# Tuning an antibody against NAD(P)H-quinone oxidoreductase subunit O

The target is NAD(P)H-quinone oxidoreductase subunit O from Synechococcus sp.: MAIKRGTLVRAIREKLQGSLEAQASDPLIPNYVFETPGEVVDIKDDYLQIKFGAVPTPPIWLRADQVEEIAS

The starting antibody Fv, numbered sequentially along each chain: VH: QVQLVESGGGVVRPGRSLRLSCAASGFTISDSGMNWVRQAPGKGLEWVAYISSSGKRIYYRDSVKGRFTISRDDSKNTLYLQMNSLRTEDTAVYYCARTDSHFGNIFILALMMSVWGLGTTVTVSS VL: DIVMTQSPLSLSVTPGEPASISCRSSQSAENDYGQTWFDWYLQKPGHSPQLLIYLASNRFSGVPDRFSGSGSGTEYTLKISRVEAEDVGVYYCMQSLDYPYTFGQGTKLEIK

The two are predicted to dock like this:
């Protein structure tokens, strides 16, 4: 199933451990990425740009296989 | 050294088919999105098709949709373009191009066509 | 489709002088979150295209610092501070915000 813009997702902690995306984050990836829903706002290649509405930070880029879709 | 080499071009009549190959060396294509870009004689560049690194996201320009199929075989390190129902306006040099990804940080993704092949010529004429 | 319009389409420059090429997109090449999906390419005579600038302003590896890119929204500029003979070719802007990716018509740079 292809994730599209507007899809709600949550990051999968196990898929981010040791990944290039986790290494690109100078601080450890914060817990809200795993604990709160994020909205897919853009898609490039197999990357998703994800906006977490619970926090004022900019959206982040994660791979599609590092997230799971949240049922609405 | 990183290189892309296209093959399979030729001269064919309208309505016929050709299959282009793009062989990669010096890197594996499995981590990269791949593009076909063409250039008609004396004309500018025209993007044709894209396939993501996973192969799950595929896009075409409208004028080739339904006639062309982009595919990849990562075990052979090769990108393909199956061109069916060829038309005279498909006459061009066809380049394959690797999309590289780069993170400055997790907020900024760069995607760029940084490696280009040598091109293969397709001529469709009566 | 996003239409990319380059100006000028042809440019003849004395060696050592600056050159400037403009590109206008029919809609913004920026996404809502600060990513500018805009690149510049050079195709030298008889060669494949090569990347010069990505994300509007970043020089690709090996590109001389006399090349610079700038712009935002719908207007982008490539500048060459001191044109050299090796800079001859056709320059293309390209947007990668939305599919289909689209190129400008090209700007042919020649040396006087």
């Amino acid at each position: 199933m292809a994730i599209k813009r507007g899809t709600l997702v949550r990051a999968i902690r196990e898929k981010l451990q040791g990944s290039l995306e986790a290494q690109a984050s100078d601080p450890l990836i914060p817990n809200y990425v795993f604990e709160t829903p994020g909205e897919v706002v853009d898609i490039k290649d197999d990357y998703l740009q994800i906006k977490f509405g619970a926090v004022p930070t900019p959206p982040i880029w994660l791979r599609a296989d590092q997230v799971e879709e949240i049922a609405s | 050294q990183v290189q892309l080499v296209e093959s399979g071009g030729g001269v064919v009549r309208p309505g016929r088919s050709l299959r282009l190959s793009c062989a990669a060396s010096g890197f594996t294509i499995s981590d990269s999105g791949m593009n076909w870009v063409r250039q008609a004689p004396g004309k500018g560049l025209e993007w044709v098709a894209y396939i993501s690194s996973s192969g799950k996201r595929i896009y075409y320009r409208d004028s080739v949709k339904g006639r062309f199929t982009i595919s990849r075989d990562d075990s052979k390190n090769t990108l393909y373009l199956q061109m069916n129902s060829l038309r005279t306006e498909d006459t061009a040099v066809y380049y394959c191009a690797r999309t590289d990804s780069h993170f400055g940080n997790i907020f900024i993704l760069a995607l760029m066509m940084s490696v280009w092949g040598l091109g293969t010529t397709v001529t469709v004429s009566s | 489709d996003i239409v990319m319009t380059q100006s000028p389409l042809s440019l003849s420059v004395t060696p050592g002088e600056p050159a400037s090429i403009s590109c206008r997109s029919s809609q913004s090449a920026e996404n809502d979150y600060g990513q500018t999906w805009f690149d510049w390419y050079l195709q030298k005579p008889g060669h494949s295209p090569q990347l010069l600038i990505y994300l509007a302003s970043n020089r690709f590896s090996g590109v001389p610092d006399r090349f610079s890119g700038s712009g935002s929204g719908t207007e982008y500029t490539l500048k060459i501070s001191r044109v050299e003979a090796e800079d001859v070719g056709v320059y293309y802007c390209m947007q990668s915000l939305d599919y289909p990716y689209t190129f400008g018509q090209g700007t042919k740079l020649e040396i006087k």

All structures and binding outcomes here are computational predictions, and none has been measured.

## Heavy Ser52→Tyr

What does an aromatic ring do in CDR-H2? The predicted effect is slightly positive, making this design the reference, or running best. Serine touches target Asp45 and hydrogen-bonds to Asp46. Tyrosine lies against both and bonds to the Asp45 backbone, so broader coverage of this acidic loop may help.

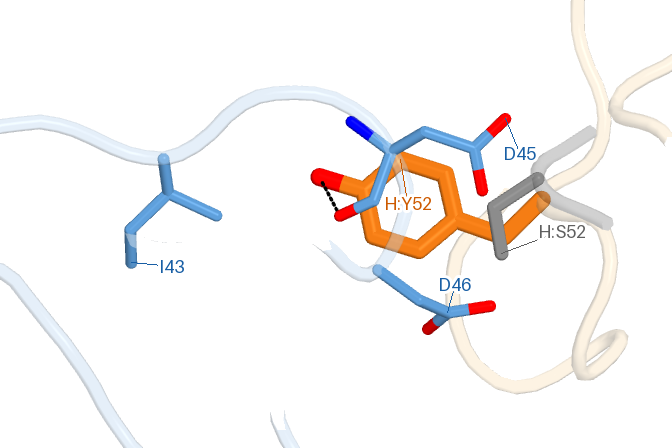
Heavy Ser52→Tyr beside target Asp45 and Asp46, with the old side chain gray, the new orange and the target blue. Only one of the repeated predictions is pictured each time, with dashes for its possible hydrogen bonds; the text follows the consensus of the predictions, so the two can differ.

## Light Tyr33→Val

How does a smaller side chain fare in CDR-L1? Predicted binding is about the same, and the reference stays. Valine keeps tyrosine's contacts with target Val41 and Pro59 but loses Lys51, suggesting that a modest hydrophobic group suffices.

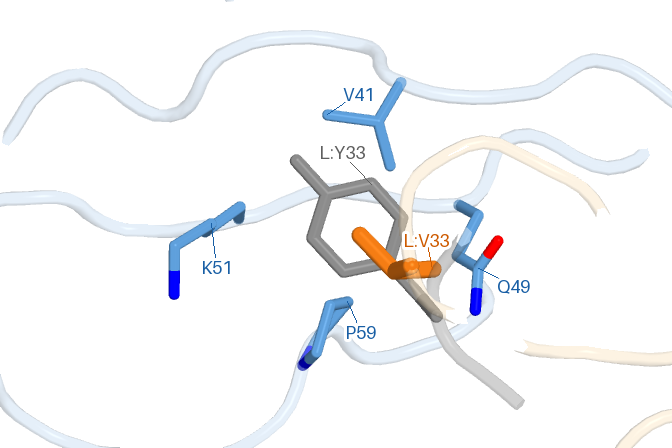
Light Tyr33→Val near target Val41, Lys51 and Pro59.

## Heavy Arg57→Ser + heavy Thr99→Val + light Tyr101→Arg

What follows from changing three loops together? Predicted affinity hardly moves, so none of the mutations is kept. Heavy Ser57 loses arginine's hydrogen bond to the target Ile3 backbone. Heavy Val99 and light Arg101, replacing residues without steady contacts, only graze target Asp45 and Lys44, respectively.

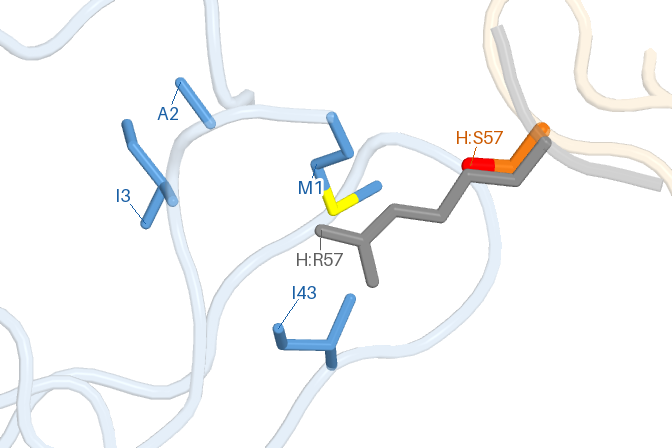
Heavy Arg57→Ser near target Met1 and Ile3.

## Heavy Tyr52→Arg + heavy Ser101→Pro + light Tyr101→Arg

What do two arginines and a proline bring? Predicted binding is slightly stronger, and all three enter the reference.

Heavy Arg52 preserves tyrosine's contacts and adds a salt bridge to negatively charged target Asp46. In CDR-H3, Pro101 still rests on target Tyr47 but lacks serine's hydrogen bond, while light Arg101 has no steady partner in this model. Charge pairing is a plausible contributor, though the trial does not isolate it.

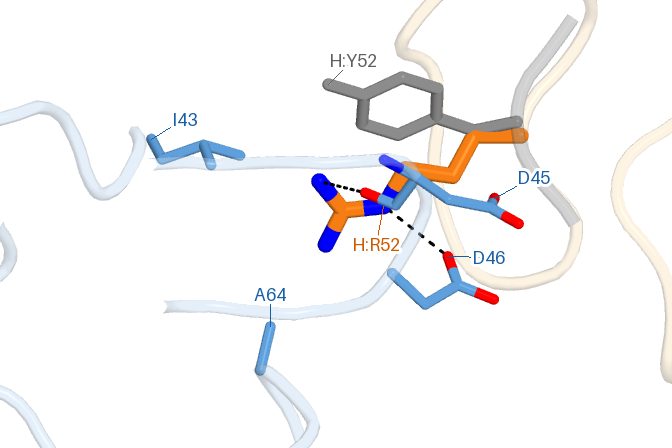
Heavy Tyr52→Arg beside target Asp45 and Asp46.

## Heavy Thr99→Val + heavy Gly104→His + heavy Phe107→Tyr + light Thr36→Pro

How do these CDR-H3 and CDR-L1 mutations combine? The set is computed to be favorable and is carried forward.

Contacts at the mutated sites do not explain why. Heavy Tyr107, like phenylalanine, sits against target Pro58 and Ile60 and bonds to Trp61 through its own backbone. Heavy position 99 still just brushes target Asp45, and the other two have no steady contact before or after.

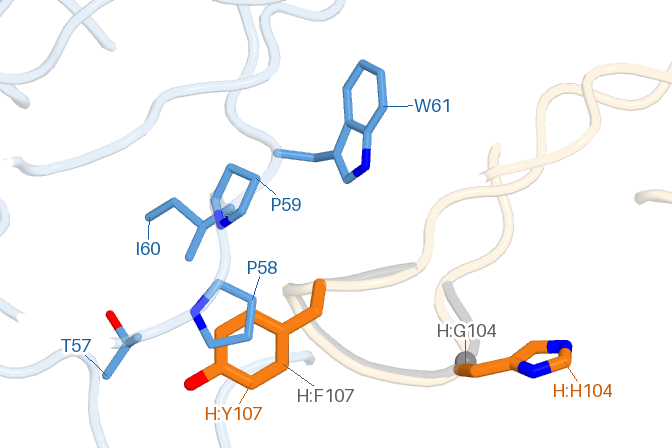
Heavy Phe107→Tyr + heavy Gly104→His, with target Pro58, Ile60 and Trp61.

## Heavy His102→Lys + light Tyr99→Asn + light Arg101→Tyr

What happens when a CDR-H3 lysine joins two CDR-L3 changes? The predicted effect is neutral, and the reference holds.

In the current reference, light Tyr99 hydrogen-bonds to target Asp45, and light Arg101 now forms a salt bridge with it. Both links vanish, but heavy Tyr50 gains a hydrogen bond to that aspartate, perhaps compensating. Neither residue at heavy 102 engages the target steadily.

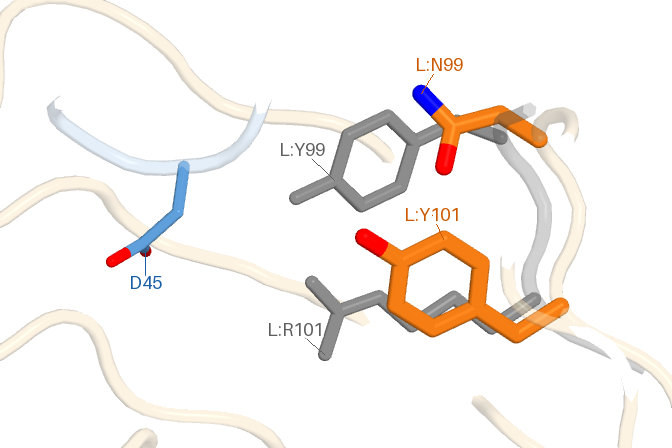
Light Arg101→Tyr + light Tyr99→Asn, with target Asp45.

## Heavy Arg52→Ser + heavy Tyr107→Phe + light Tyr99→Phe

What if two heavy positions revert while CDR-L3 sheds a hydroxyl? Predicted binding is weaker, so the set is dropped.

Heavy Ser52 offers target Asp46 a hydrogen bond in place of a salt bridge, and light Phe99 cannot keep tyrosine's bond to target Asp45. Heavy 107 retains its contacts, while heavy Pro101 and Phe103 both lose target Leu20. The cost may come from these losses together.

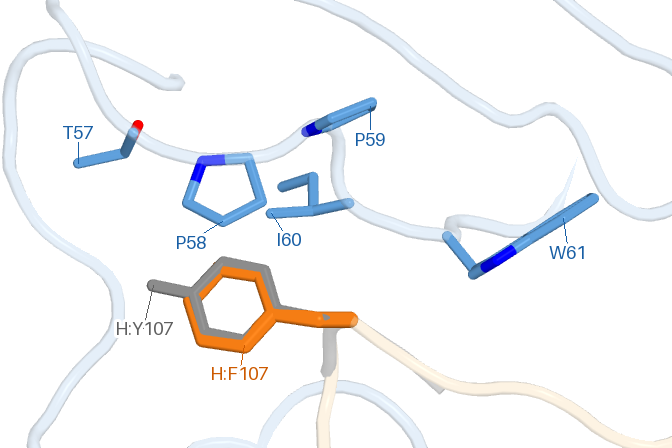
Heavy Tyr107→Phe beside target Pro58, Ile60 and Trp61.

## Heavy Arg52→Ser + heavy Pro101→Leu + heavy Tyr107→Phe + light Leu97→Asn

How do those reversions behave in different company? Predicted affinity is essentially unchanged, and nothing is adopted.

The salt bridge to target Asp46 goes again, but heavy Ser54 gains hydrogen bonds there, possibly making up for it. Heavy Leu101 keeps proline's contact with target Tyr47, though not Leu20. Light Asn97 preserves the backbone bond to target Lys44.

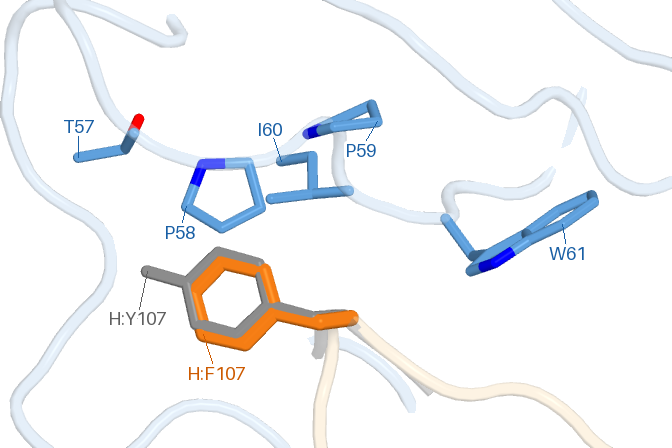
Heavy Tyr107→Phe with target Thr57 through Trp61.

## Light Gln35→Glu + light Arg101→Tyr

Does a more negative light chain matter? Predicted binding stays level, leaving the reference in place. Light Gln35 only skims target Trp61, whereas glutamate hydrogen-bonds to target Gln49. Removing light Arg101 costs the salt bridge to target Asp45, where heavy Tyr50 again supplies a hydrogen bond. These exchanges may cancel.

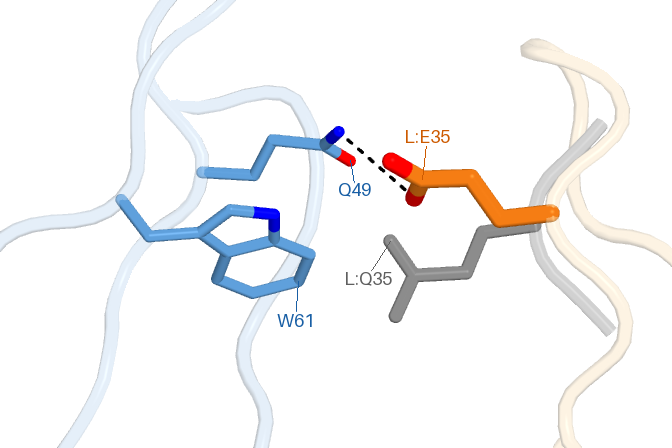
Light Gln35→Glu near target Gln49 and Trp61.

## Light Gln35→Val + light Trp37→Gln

What comes of shrinking two CDR-L1 residues? The computed effect is negligible, and neither is retained. Light Val35 gives up only a marginal contact. Light Trp37 lies against target Lys44 and Trp61, while glutamine hydrogen-bonds to Lys44, so a polar contact may be able to replace that packing.

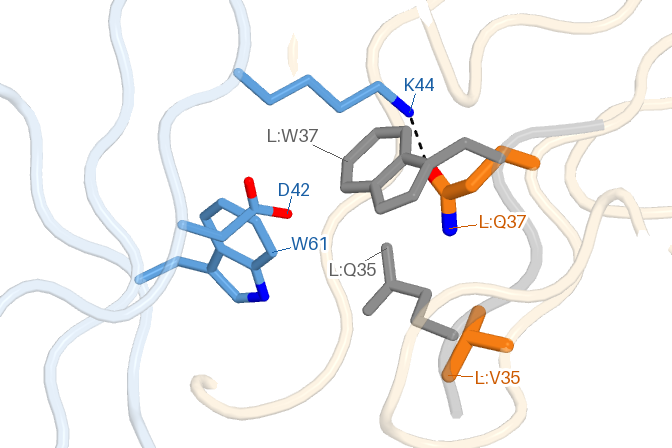
Light Trp37→Gln + light Gln35→Val, with target Asp42, Lys44 and Trp61.

## Heavy Arg52→Ser + heavy His102→Leu + heavy Tyr107→Phe

And if the two reversions accompany a CDR-H3 leucine? Predicted affinity is similar, so the reference stands. Heavy 102 still lacks a steady partner, and heavy 107 keeps its contacts. Hydrogen bonds from heavy Ser52 and Ser54 replace the salt bridge to target Asp46, again suggesting that hydroxyls can serve this carboxylate.

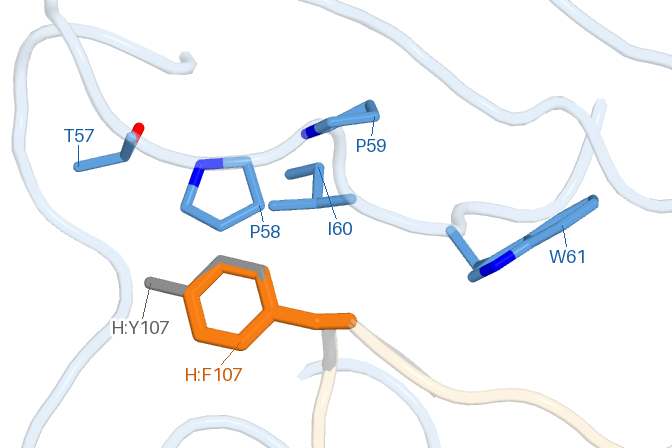
Heavy Tyr107→Phe near target Pro58 and Ile60.

## Heavy Tyr107→Phe

What does this reversion do alone? Predicted binding is much the same, and tyrosine stays. Either ring meets target Pro58 and Ile60, with the backbone bond to Trp61 intact. The hydroxyl therefore seems dispensable, and is unlikely by itself to explain the gain when it first arrived.

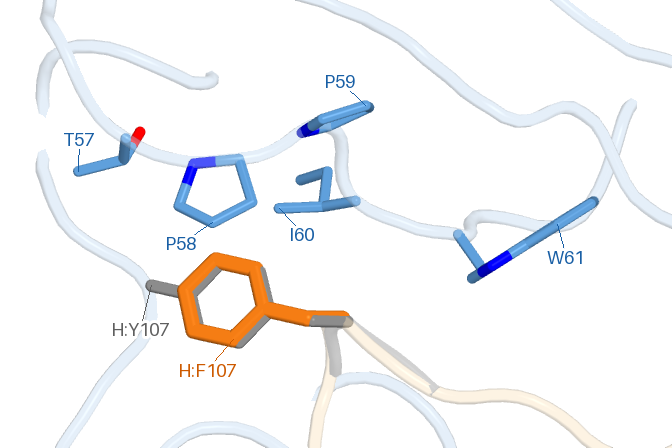
Heavy Tyr107→Phe alongside target Pro58, Ile60 and Trp61.

## Heavy Ser54→Tyr + heavy Ile106→Lys

How does a ring in CDR-H2 pair with a charge in CDR-H3? The predicted effect is slightly negative, and both are discarded.

Heavy Ser54 scarcely reaches target Asp46, while tyrosine touches Ala64 and Asp65 and bonds to their backbones. Heavy Lys106 keeps isoleucine's backbone bonds and adds a hydrogen bond to target Ser25, but loses packing against Glu21 and Ala24. A charge may suit this partly nonpolar patch poorly, although either mutation could be responsible.

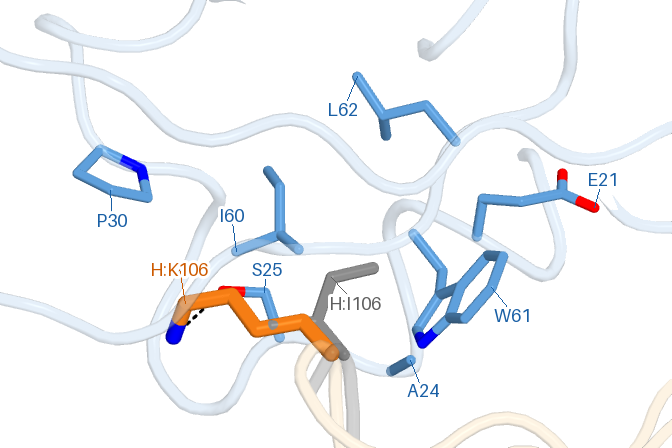
Heavy Ile106→Lys among target Glu21, Ala24, Ser25 and Ile60.

## Light Leu97→Tyr + light Tyr99→Phe

What do two aromatic substitutions do in CDR-L3? Predicted affinity is higher, and the pair joins the reference.

Light Tyr97 keeps leucine's backbone bond to target Lys44. Light Phe99 loses the hydrogen bond to target Asp45, against which heavy Arg52 now settles. These small shifts do not readily explain the gain, and Phe99 also appeared in an unfavorable set, so the credit belongs to the pair.

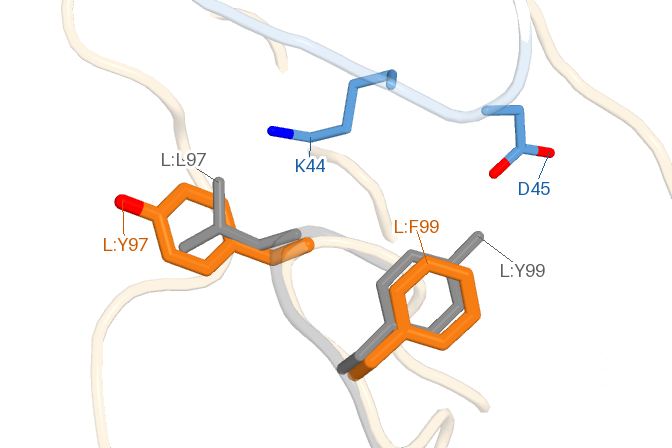
Light Leu97→Tyr + light Tyr99→Phe beside target Lys44 and Asp45.

## Heavy Gly33→Asn + light Arg101→Ala

What if CDR-H1 gains a side chain while one in CDR-L3 is trimmed? The pair is computed to be strongly unfavorable and is not kept.

In the reference, heavy Gly33 grazes target Asp46 and light Arg101 pairs with target Asp45. The mutant cannot be placed reliably on the target, so its contacts are unknown. Earlier sets tolerated tyrosine at light 101, making the salt bridge alone an unlikely explanation. Asparagine might crowd the acidic loop, or alanine might leave a cavity.

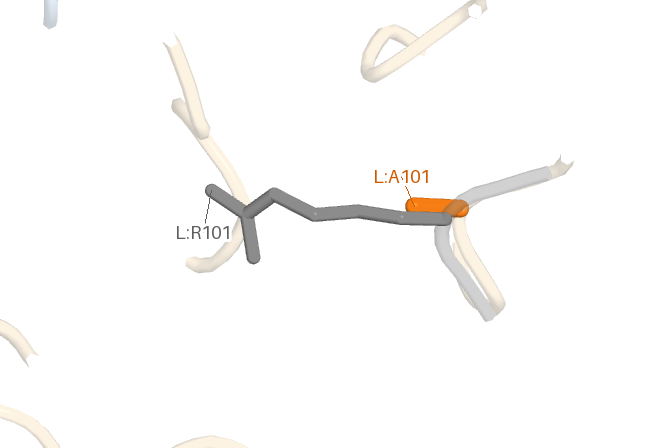
Light Arg101→Ala, with the old binder laid onto the new pose and no target residue close enough to draw.

## The final design

The best design comes from the light Leu97→Tyr + Tyr99→Phe trial: VH: QVQLVESGGGVVRPGRSLRLSCAASGFTISDSGMNWVRQAPGKGLEWVAYIRSSGKRIYYRDSVKGRFTISRDDSKNTLYLQMNSLRTEDTAVYYCARVDPHFHNIYILALMMSVWGLGTTVTVSS VL: DIVMTQSPLSLSVTPGEPASISCRSSQSAENDYGQPWFDWYLQKPGHSPQLLIYLASNRFSGVPDRFSGSGSGTEYTLKISRVEAEDVGVYYCMQSYDFPRTFGQGTKLEIK

It carries heavy Ser52→Arg + Thr99→Val + Ser101→Pro + Gly104→His + Phe107→Tyr and light Thr36→Pro + Leu97→Tyr + Tyr99→Phe + Tyr101→Arg. Its predicted binding is far stronger than the starting design's, and its interface is modelled with confidence.

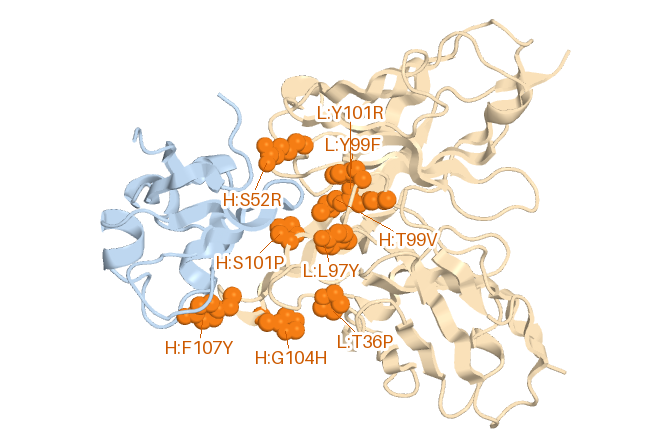
The final complex, with the target pale blue, the binder pale orange and mutated side chains as orange spheres.

## What this target wants from a binder

The predictions favor hydrogen-bond donors or positive charges around target Asp45 and Asp46. Heavy Arg52, heavy Ser53 and light Arg101 supply them, though neighboring hydroxyls appear able to cover for either arginine in some combinations.

Along target Leu20, Tyr47, Pro58, Ile60 and Trp61, the favored designs present largely nonpolar side chains: heavy Pro101, Phe103, Ile106, Leu109 and either tyrosine or phenylalanine at 107. Backbone bonds to target Ala24 and Trp61 accompany this packing.

Near target Lys44 and Asp45, the predictions prefer light Tyr97 and Phe99 together, while light 33, 35 and 37 tolerate smaller residues. They argue against pairing heavy Tyr54 with Lys106, against combining heavy Ser52 and Phe107 with light Phe99, and above all against heavy Asn33 with light Ala101.